A phenylalanine on one of the target's helices anchors a hydrophobic patch bordered by polar and charged side chains. The target is the bacterial ribosomal RNA large subunit methyltransferase H, and the binder is a helical miniprotein of 67 residues. Every structure and outcome here is a computed prediction rather than a measurement.

Target sequence: MKNIRLIWVGKTQEPYLRSGIKEYMHKLSHYIKIDLDVIKPARYSSGNVKKWRKLETEKMIKTLDASELNIFLDQKGERNSSRDLAKYFENQISSGIYRVNFFIGGAYGIDKSILPLGIKYLSLSEMTFTHQMVRLFLLEQIYRAFTIIRGQPYHNF

Starting binder: SFAEDAQRFAALLLNHARRLPASDEKGARQLRDAAEKIRDGYPDDPVINSLFRDAMRDLDALERARQ

Backbone model:
Amino acid sequence: MKNIRLIWVGKTQEPYLRSGIKEYMHKLSHYIKIDLDVIKPARYSSGNVKKWRKLETEKMIKTLDASELNIFLDQKGERNSSRDLAKYFENQISSGIYRVNFFIGGAYGIDKSILPLGIKYLSLSEMTFTHQMVRLFLLEQIYRAFTIIRGQPYHNF
Amino acid sequence: SFAEDAQRFAALLLNHARRLPASDEKGARQLRDAAEKIRDGYPDDPVINSLFRDAMRDLDALERARQ
Repeated sequence: MKNIRLIWVGKTQEPYLRSGIKEYMHKLSHYIKIDLDVIKPARYSSGNVKKWRKLETEKMIKTLDASELNIFLDQKGERNSSRDLAKYFENQISSGIYRVNFFIGGAYGIDKSILPLGIKYLSLSEMTFTHQMVRLFLLEQIYRAFTIIRGQPYHNF
Repeated sequence: SFAEDAQRFAALLLNHARRLPASDEKGARQLRDAAEKIRDGYPDDPVINSLFRDAMRDLDALERARQ
């Protein structure tokens, strides 16, 4: 594994989240090449929440690569702690996977009915957070996973 | 463990809230509210409770210094 790509829907709007995300993107760049793709949100002109969700998910599908690992953040996904994620990354490094892709849906969520079979779904917490807050939590979890892999001190307490 | 991850998420949010400029009161409140949601999920966790106690003391001190 040589690269992480983040794909999410819509710009990060709040200054407090942008500053936190920037900090962790910088920290992660010392461990791995990290890229960000921002998908434009669906606009309300006609249709409903189901249509907007499907359109956003279709845009994410266009970025899928079956030769890479594709992980979607989902409340009902498999729960992985930082230690679980670190073990998972170590397995991918030894398997020769080039890139891991993390997908975060927009405010409408993800239309799972149109995703291909075999997609990995990840849950970071049993609690509900906004889709933009999940961006910060994901980056912190990935950063922690790398500190565990490298045997570096992991404490913010 | 998941409790350890919750502790780190709460610390992340509360530390960030303390570093925001005084002009971003909305951002500080939103970070505090998200951290409170974590505490409500782990009401008996002594690390999370200590993080909140320390953060509230610091935020109160910052607020007094700005008056």

That phenylalanine is the target's F137. The binder's first helix lies across it, while the second runs past the target's Y16 and the loop from M127 to F129. Each candidate is made from the current lead, initially the starting binder, and compared with it.

## Candidate 1: F2D

Q: What does F2D do at the start of helix 1?

A: The prediction is essentially unchanged, and the edit is not kept. The binder's F2 rests against target R79, N80 and S81, whereas aspartate forms a salt bridge with R79 but sits near the negative E126. The gains and losses may roughly cancel.

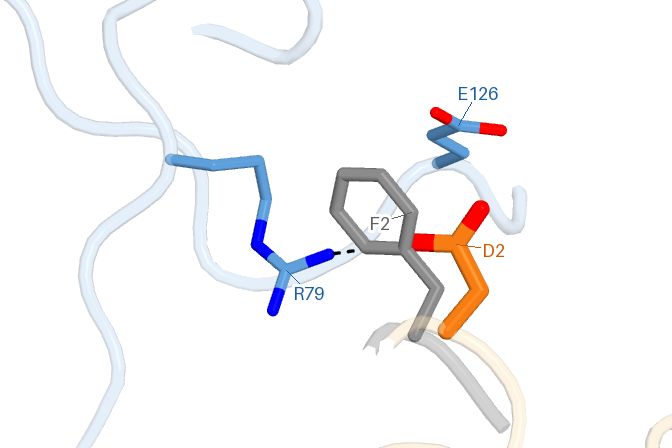
F2D beside target R79 and E126, with the old side chain overlaid in gray, the new one in orange and target residues in blue. Only one of the repeated predictions is pictured each time, with dashes for its possible hydrogen bonds; the text goes by what most predictions agree on, which may be fewer bonds.

## Candidate 2: E4M+L12A

Q: How does helix 1 respond to E4M+L12A?

A: The modelled interface deteriorates, and the binder has no reliable placement. In the current lead, E4 pairs with target R83, and L12 nestles against target Y24, L136 and E140. Methionine removes a charge and alanine removes hydrophobic bulk, so either could be responsible.

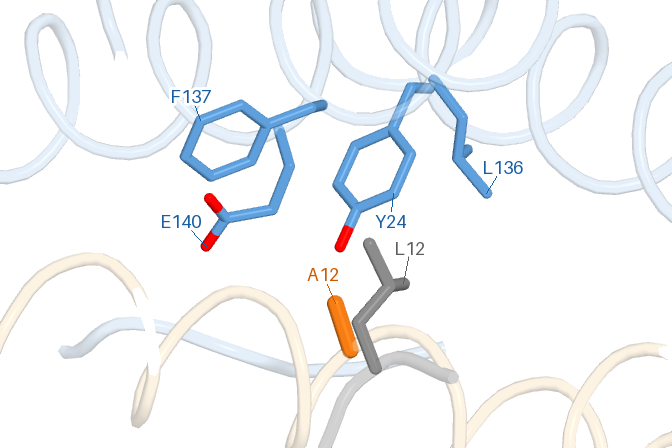
L12A with target Y24, L136, F137 and E140.

## Candidate 3: K26N+K37W

Q: What if K26N+K37W replaces two lysines on helix 2?

A: This candidate comes out far behind in the prediction. The binder's K26 normally forms a salt bridge with target E14, and its K37 hydrogen-bonds to the backbone of target T128. The new pose is uncertain, but neither replacement offers lysine's flexible reach and positive tip.

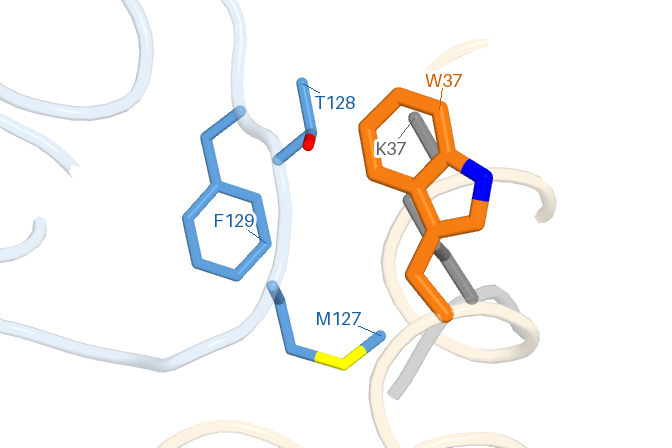
K37W beside target M127, T128 and F129.

## Candidate 4: L13F+L20M

Q: How does L13F+L20M fare, in helix 1 and the following loop?

A: It underperforms in silico, with no dependable pose to inspect. The binder's L13 ordinarily touches target F137, and its L20 touches target Y16. Both replacements remain hydrophobic, which suggests a problem of shape at one or both positions.

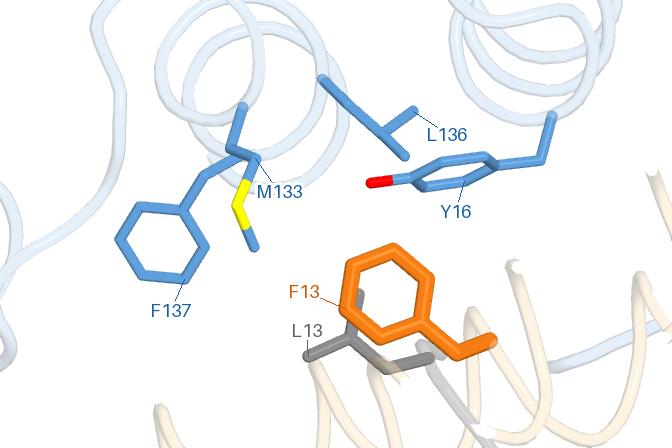
L13F among target Y16, M133, L136 and F137.

## Candidate 5: S1Y+F9D

Q: What follows from S1Y+F9D, at the N-terminus and in helix 1?

A: The modelled interface deteriorates sharply, and the pose becomes uncertain. In the current lead, S1 only grazes target S81 and R83, while F9 lies against target F137 and Q141. A short, negative aspartate seems a poor partner for an aromatic ring, though the tyrosine could also contribute.

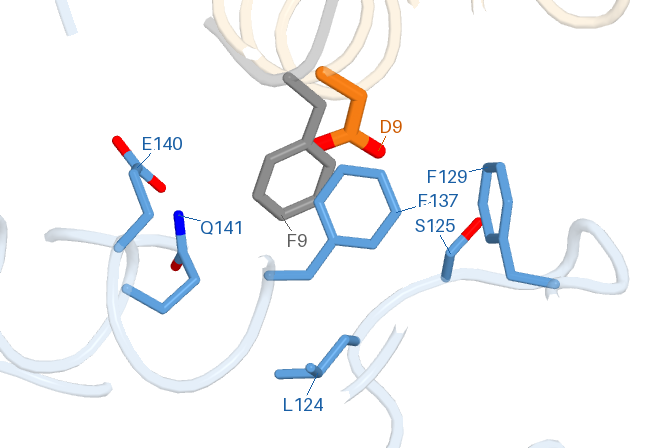
F9D with nearby target residues, including F137, E140 and Q141.

## Candidate 6: R8L+D24L

Q: What happens when R8L+D24L swaps two charges for leucines?

A: The result is about level in silico, so the current lead stays. On helix 1, L8 keeps contact with target R144 and Y154 but gives up arginine's hydrogen bond to S82 and salt bridge with E140. In the binder's loop, L24 settles against target P15, which aspartate only brushes. That packing, or relief from repulsion by R144, may offset the lost polar bonds.

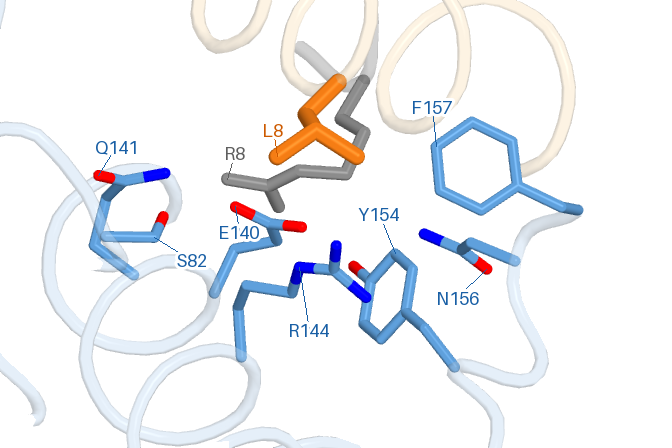
R8L with target residues including S82, E140, R144 and Y154.

## Candidate 7: L13R+K37E

Q: What does L13R+K37E do, adding a charge on helix 1 and reversing one on helix 2?

A: It underperforms heavily in silico, and its contacts cannot be read with confidence. Arginine brings a charge where leucine meets target F137, and glutamate cannot donate lysine's hydrogen bond to the backbone of target T128. Either mismatch could explain the drop.

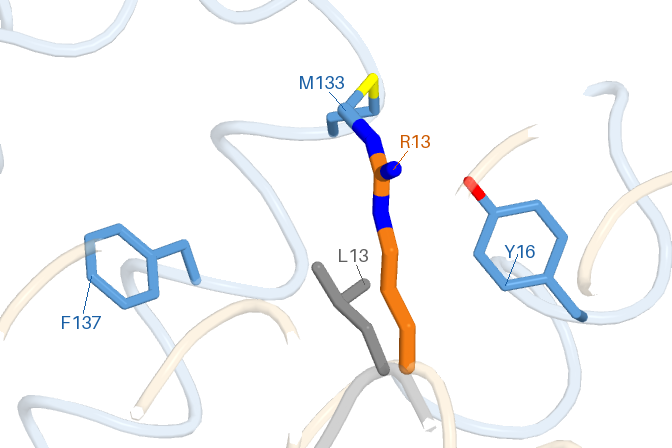
L13R near target Y16, M133 and F137.

## Candidate 8: L13Y

Q: How does L13Y fare on its own?

A: The prediction puts it far behind and yields no trustworthy pose. Here the loss belongs to position 13 alone. Together with the phenylalanine and arginine candidates, this suggests that the space beside target F137 suits a compact, nonpolar side chain.

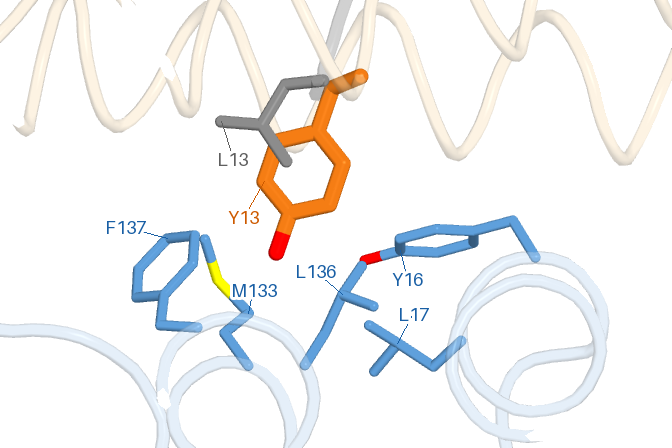
L13Y among target Y16, L17, M133, L136 and F137.

## Candidate 9: F9R

Q: What does F9R do in the middle of helix 1?

A: It comes out far ahead in the prediction and becomes the current lead. Phenylalanine simply leans on target F137 and Q141. Arginine keeps the F137 contact, reaches target L124, and hydrogen-bonds to both Q141 and the L124 backbone. Its hydrocarbon stem and polar tip appear to suit this edge of the patch, which aspartate could not serve in the same way. Farther along, the binder's L12, H16 and R19 gain contact with target F157.

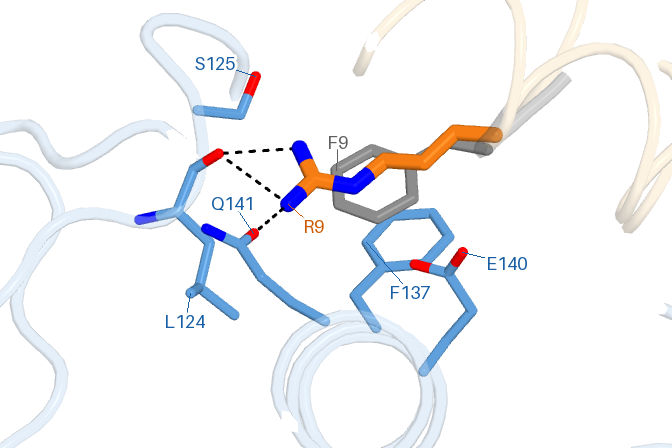
F9R with target L124, S125, F137, E140 and Q141.

## Candidate 10: Y42A

Q: What is the effect of Y42A, in the loop after helix 2?

A: The modelled interface deteriorates greatly. Both side chains touch target M127, but alanine offers much less surface. The binder's L12 also loses target F157, and its H16 loses a hydrogen bond to the backbone of target Y16, so the tyrosine may help seat the whole binder.

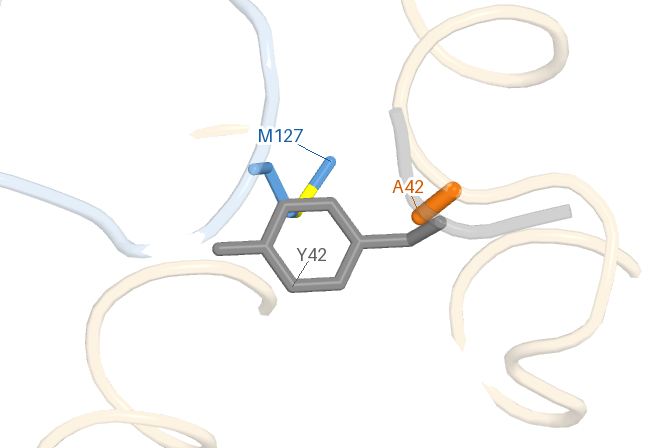
Y42A beside target M127, with the old binder laid onto the new pose.

## Candidate 11: Q7R+F52Y

Q: How does Q7R+F52Y play out on helices 1 and 3?

A: It falls far behind in the prediction, with no settled placement. Neither original residue touches the target consistently, so the contacts do not explain this result.

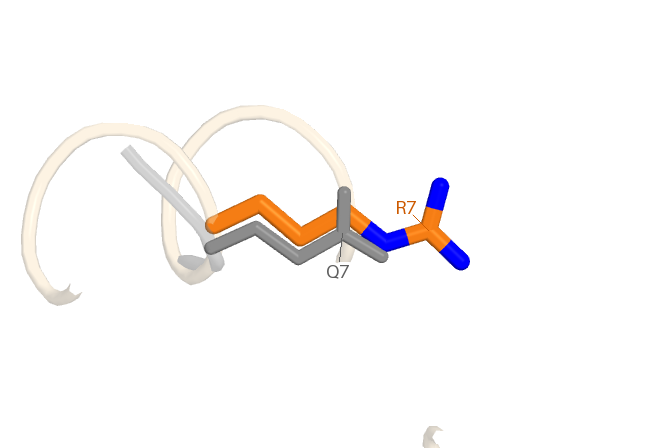
Q7R laid onto the earlier design's pose, with no target residue close enough to draw.

## Candidate 12: F2Y+R9K

Q: What comes of F2Y+R9K, both on helix 1?

A: The pair underperforms by a wide margin in silico, leaving the pose in doubt. Tyrosine adds a hydroxyl to the ring beside target R79, N80 and S81. Lysine keeps the positive charge but lacks arginine's broad, forked tip, so it may fail to bridge target L124 and Q141. The two effects cannot be separated here.

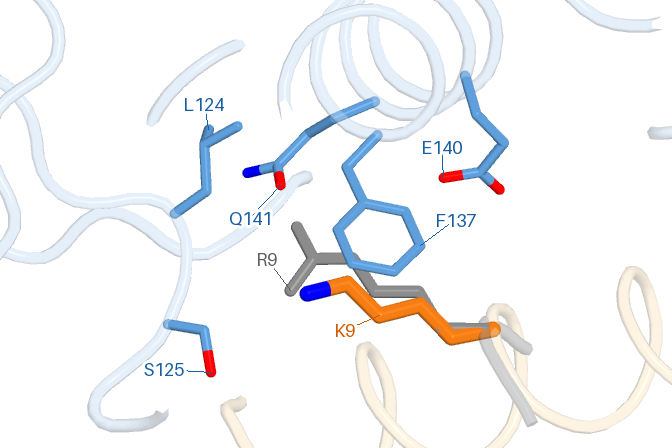
R9K laid onto the earlier design's pose, near target L124, S125, F137, E140 and Q141.

## Candidate 13: A6F+D33S

Q: Where does A6F+D33S, on helices 1 and 2, leave the design?

A: It ends up far behind in the prediction. Neither original residue has a steady target contact, and S33 gains none, but F6 reaches target S125, M127 and F129. Meanwhile the binder's H16 loses target F157, and its K37 loses target F129. These shifts may outweigh the added packing, though which edit causes them is unclear.

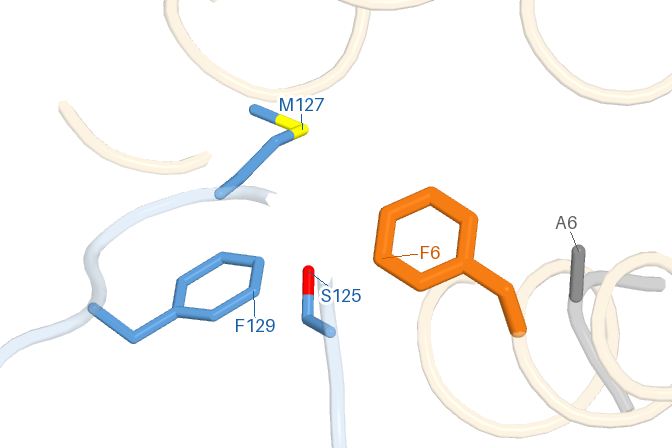
A6F against target S125, M127 and F129.

## Candidate 14: A6F+H16L

Q: Where does A6F+H16L, both on helix 1, leave the design?

A: The modelled interface improves greatly, and both edits join the current lead. F6 again covers target S125, M127 and F129. The binder's L16 trades histidine's hydrogen bond to the backbone of target Y16 for packing against that residue, and still touches target F157. Its L12 also gains target F137, and its L13 gains target M133.

Leucine plausibly suits the space between two aromatic residues. Since A6F appears in both a loss and a gain, its partner edit evidently matters, but neither edit here is tested alone.

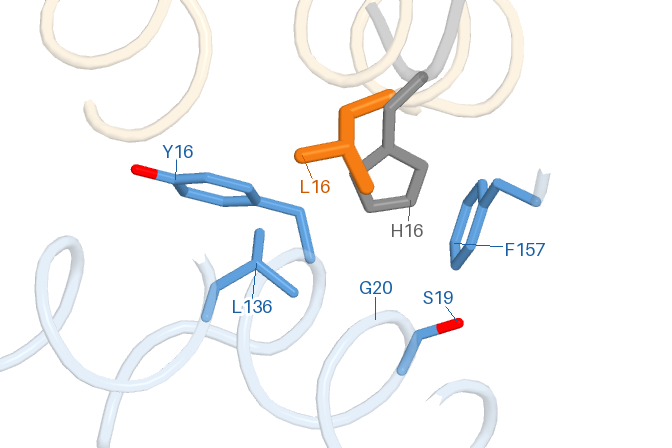
H16L with target Y16, S19, G20, L136 and F157.

## Candidate 15: R19F+K37V

Q: What if R19F+K37V makes a position on each of the first two helices hydrophobic?

A: In silico, it underperforms badly. F19 keeps arginine's contact with target F157 but loses the salt bridge with E23. V37 touches target M127 and F129 but loses lysine's hydrogen bond to the T128 backbone. Packing alone seems a poor substitute for at least one of these polar links.

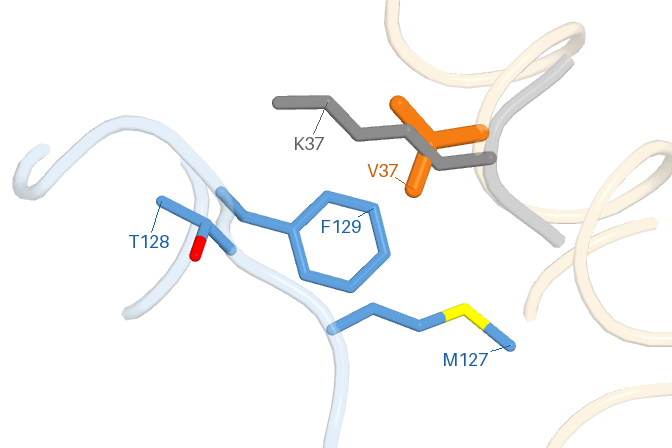
K37V beside target M127, T128 and F129.

## Candidate 16: F2D+Y42F

Q: How does F2D+Y42F fare, in helix 1 and the loop after helix 2?

A: It comes out behind in the prediction. D2 again exchanges ring packing for a salt bridge with target R79, which now also lies near the binder's positive R9. F42, like tyrosine, touches target M127. Elsewhere, the binder's L12 loses target F137 and its L16 loses target Y16. F2D is neutral in the starting binder, hinting that the missing hydroxyl matters, but the surrounding sequence now differs.

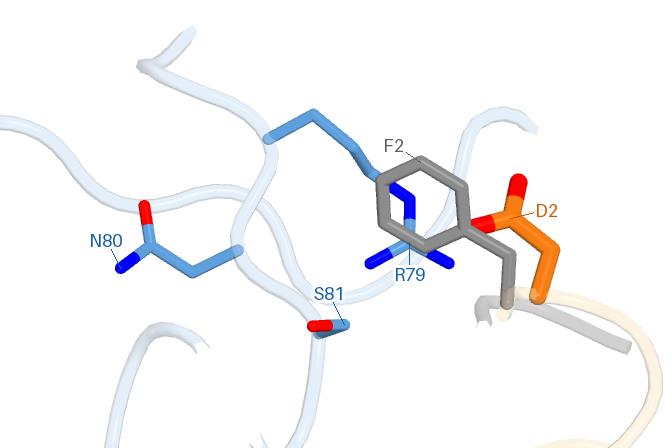
F2D with target R79, N80 and S81.

## What this target wants

The best design is candidate 14, which carries A6F+F9R+H16L. It far outperforms the starting binder in silico, and its interface is predicted with confidence.

Final binder: SFAEDFQRRAALLLNLARRLPASDEKGARQLRDAAEKIRDGYPDDPVINSLFRDAMRDLDALERARQ

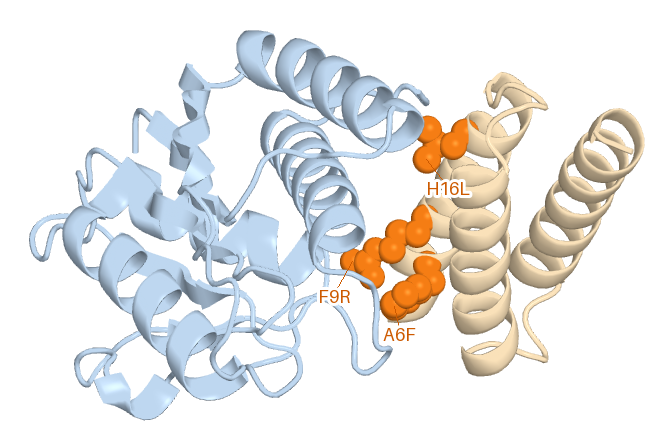
The final complex, with the target in pale blue, the binder in pale orange and the side chains of A6F+F9R+H16L as orange spheres.

The predictions favor a hydrophobic face on helix 1. The binder's L12 and L13 cover the patch around target F137, L16 sits between target Y16 and F157, and F6 meets the loop around target M127, although the last two are supported only as a pair. Leucine is the preferred side chain at position 13, where every candidate with an aromatic or charged replacement falls behind.

At the rim, the predictions favor long side chains with polar tips. Arginine at position 9 is the clearest case, touching target F137 while bonding to Q141 and the L124 backbone. The binder's R19 and K37 also look worth keeping for their links to target E23 and T128, though that evidence comes from paired edits. Position 42 favors tyrosine against target M127, while positions 2, 8 and 24 appear more tolerant, at least in the starting binder.

The edits to avoid, on these predictions, are enlarging L13 and trimming Y42 to alanine. Shrinking L12, putting aspartate or lysine at position 9, and replacing K37 also deserve caution.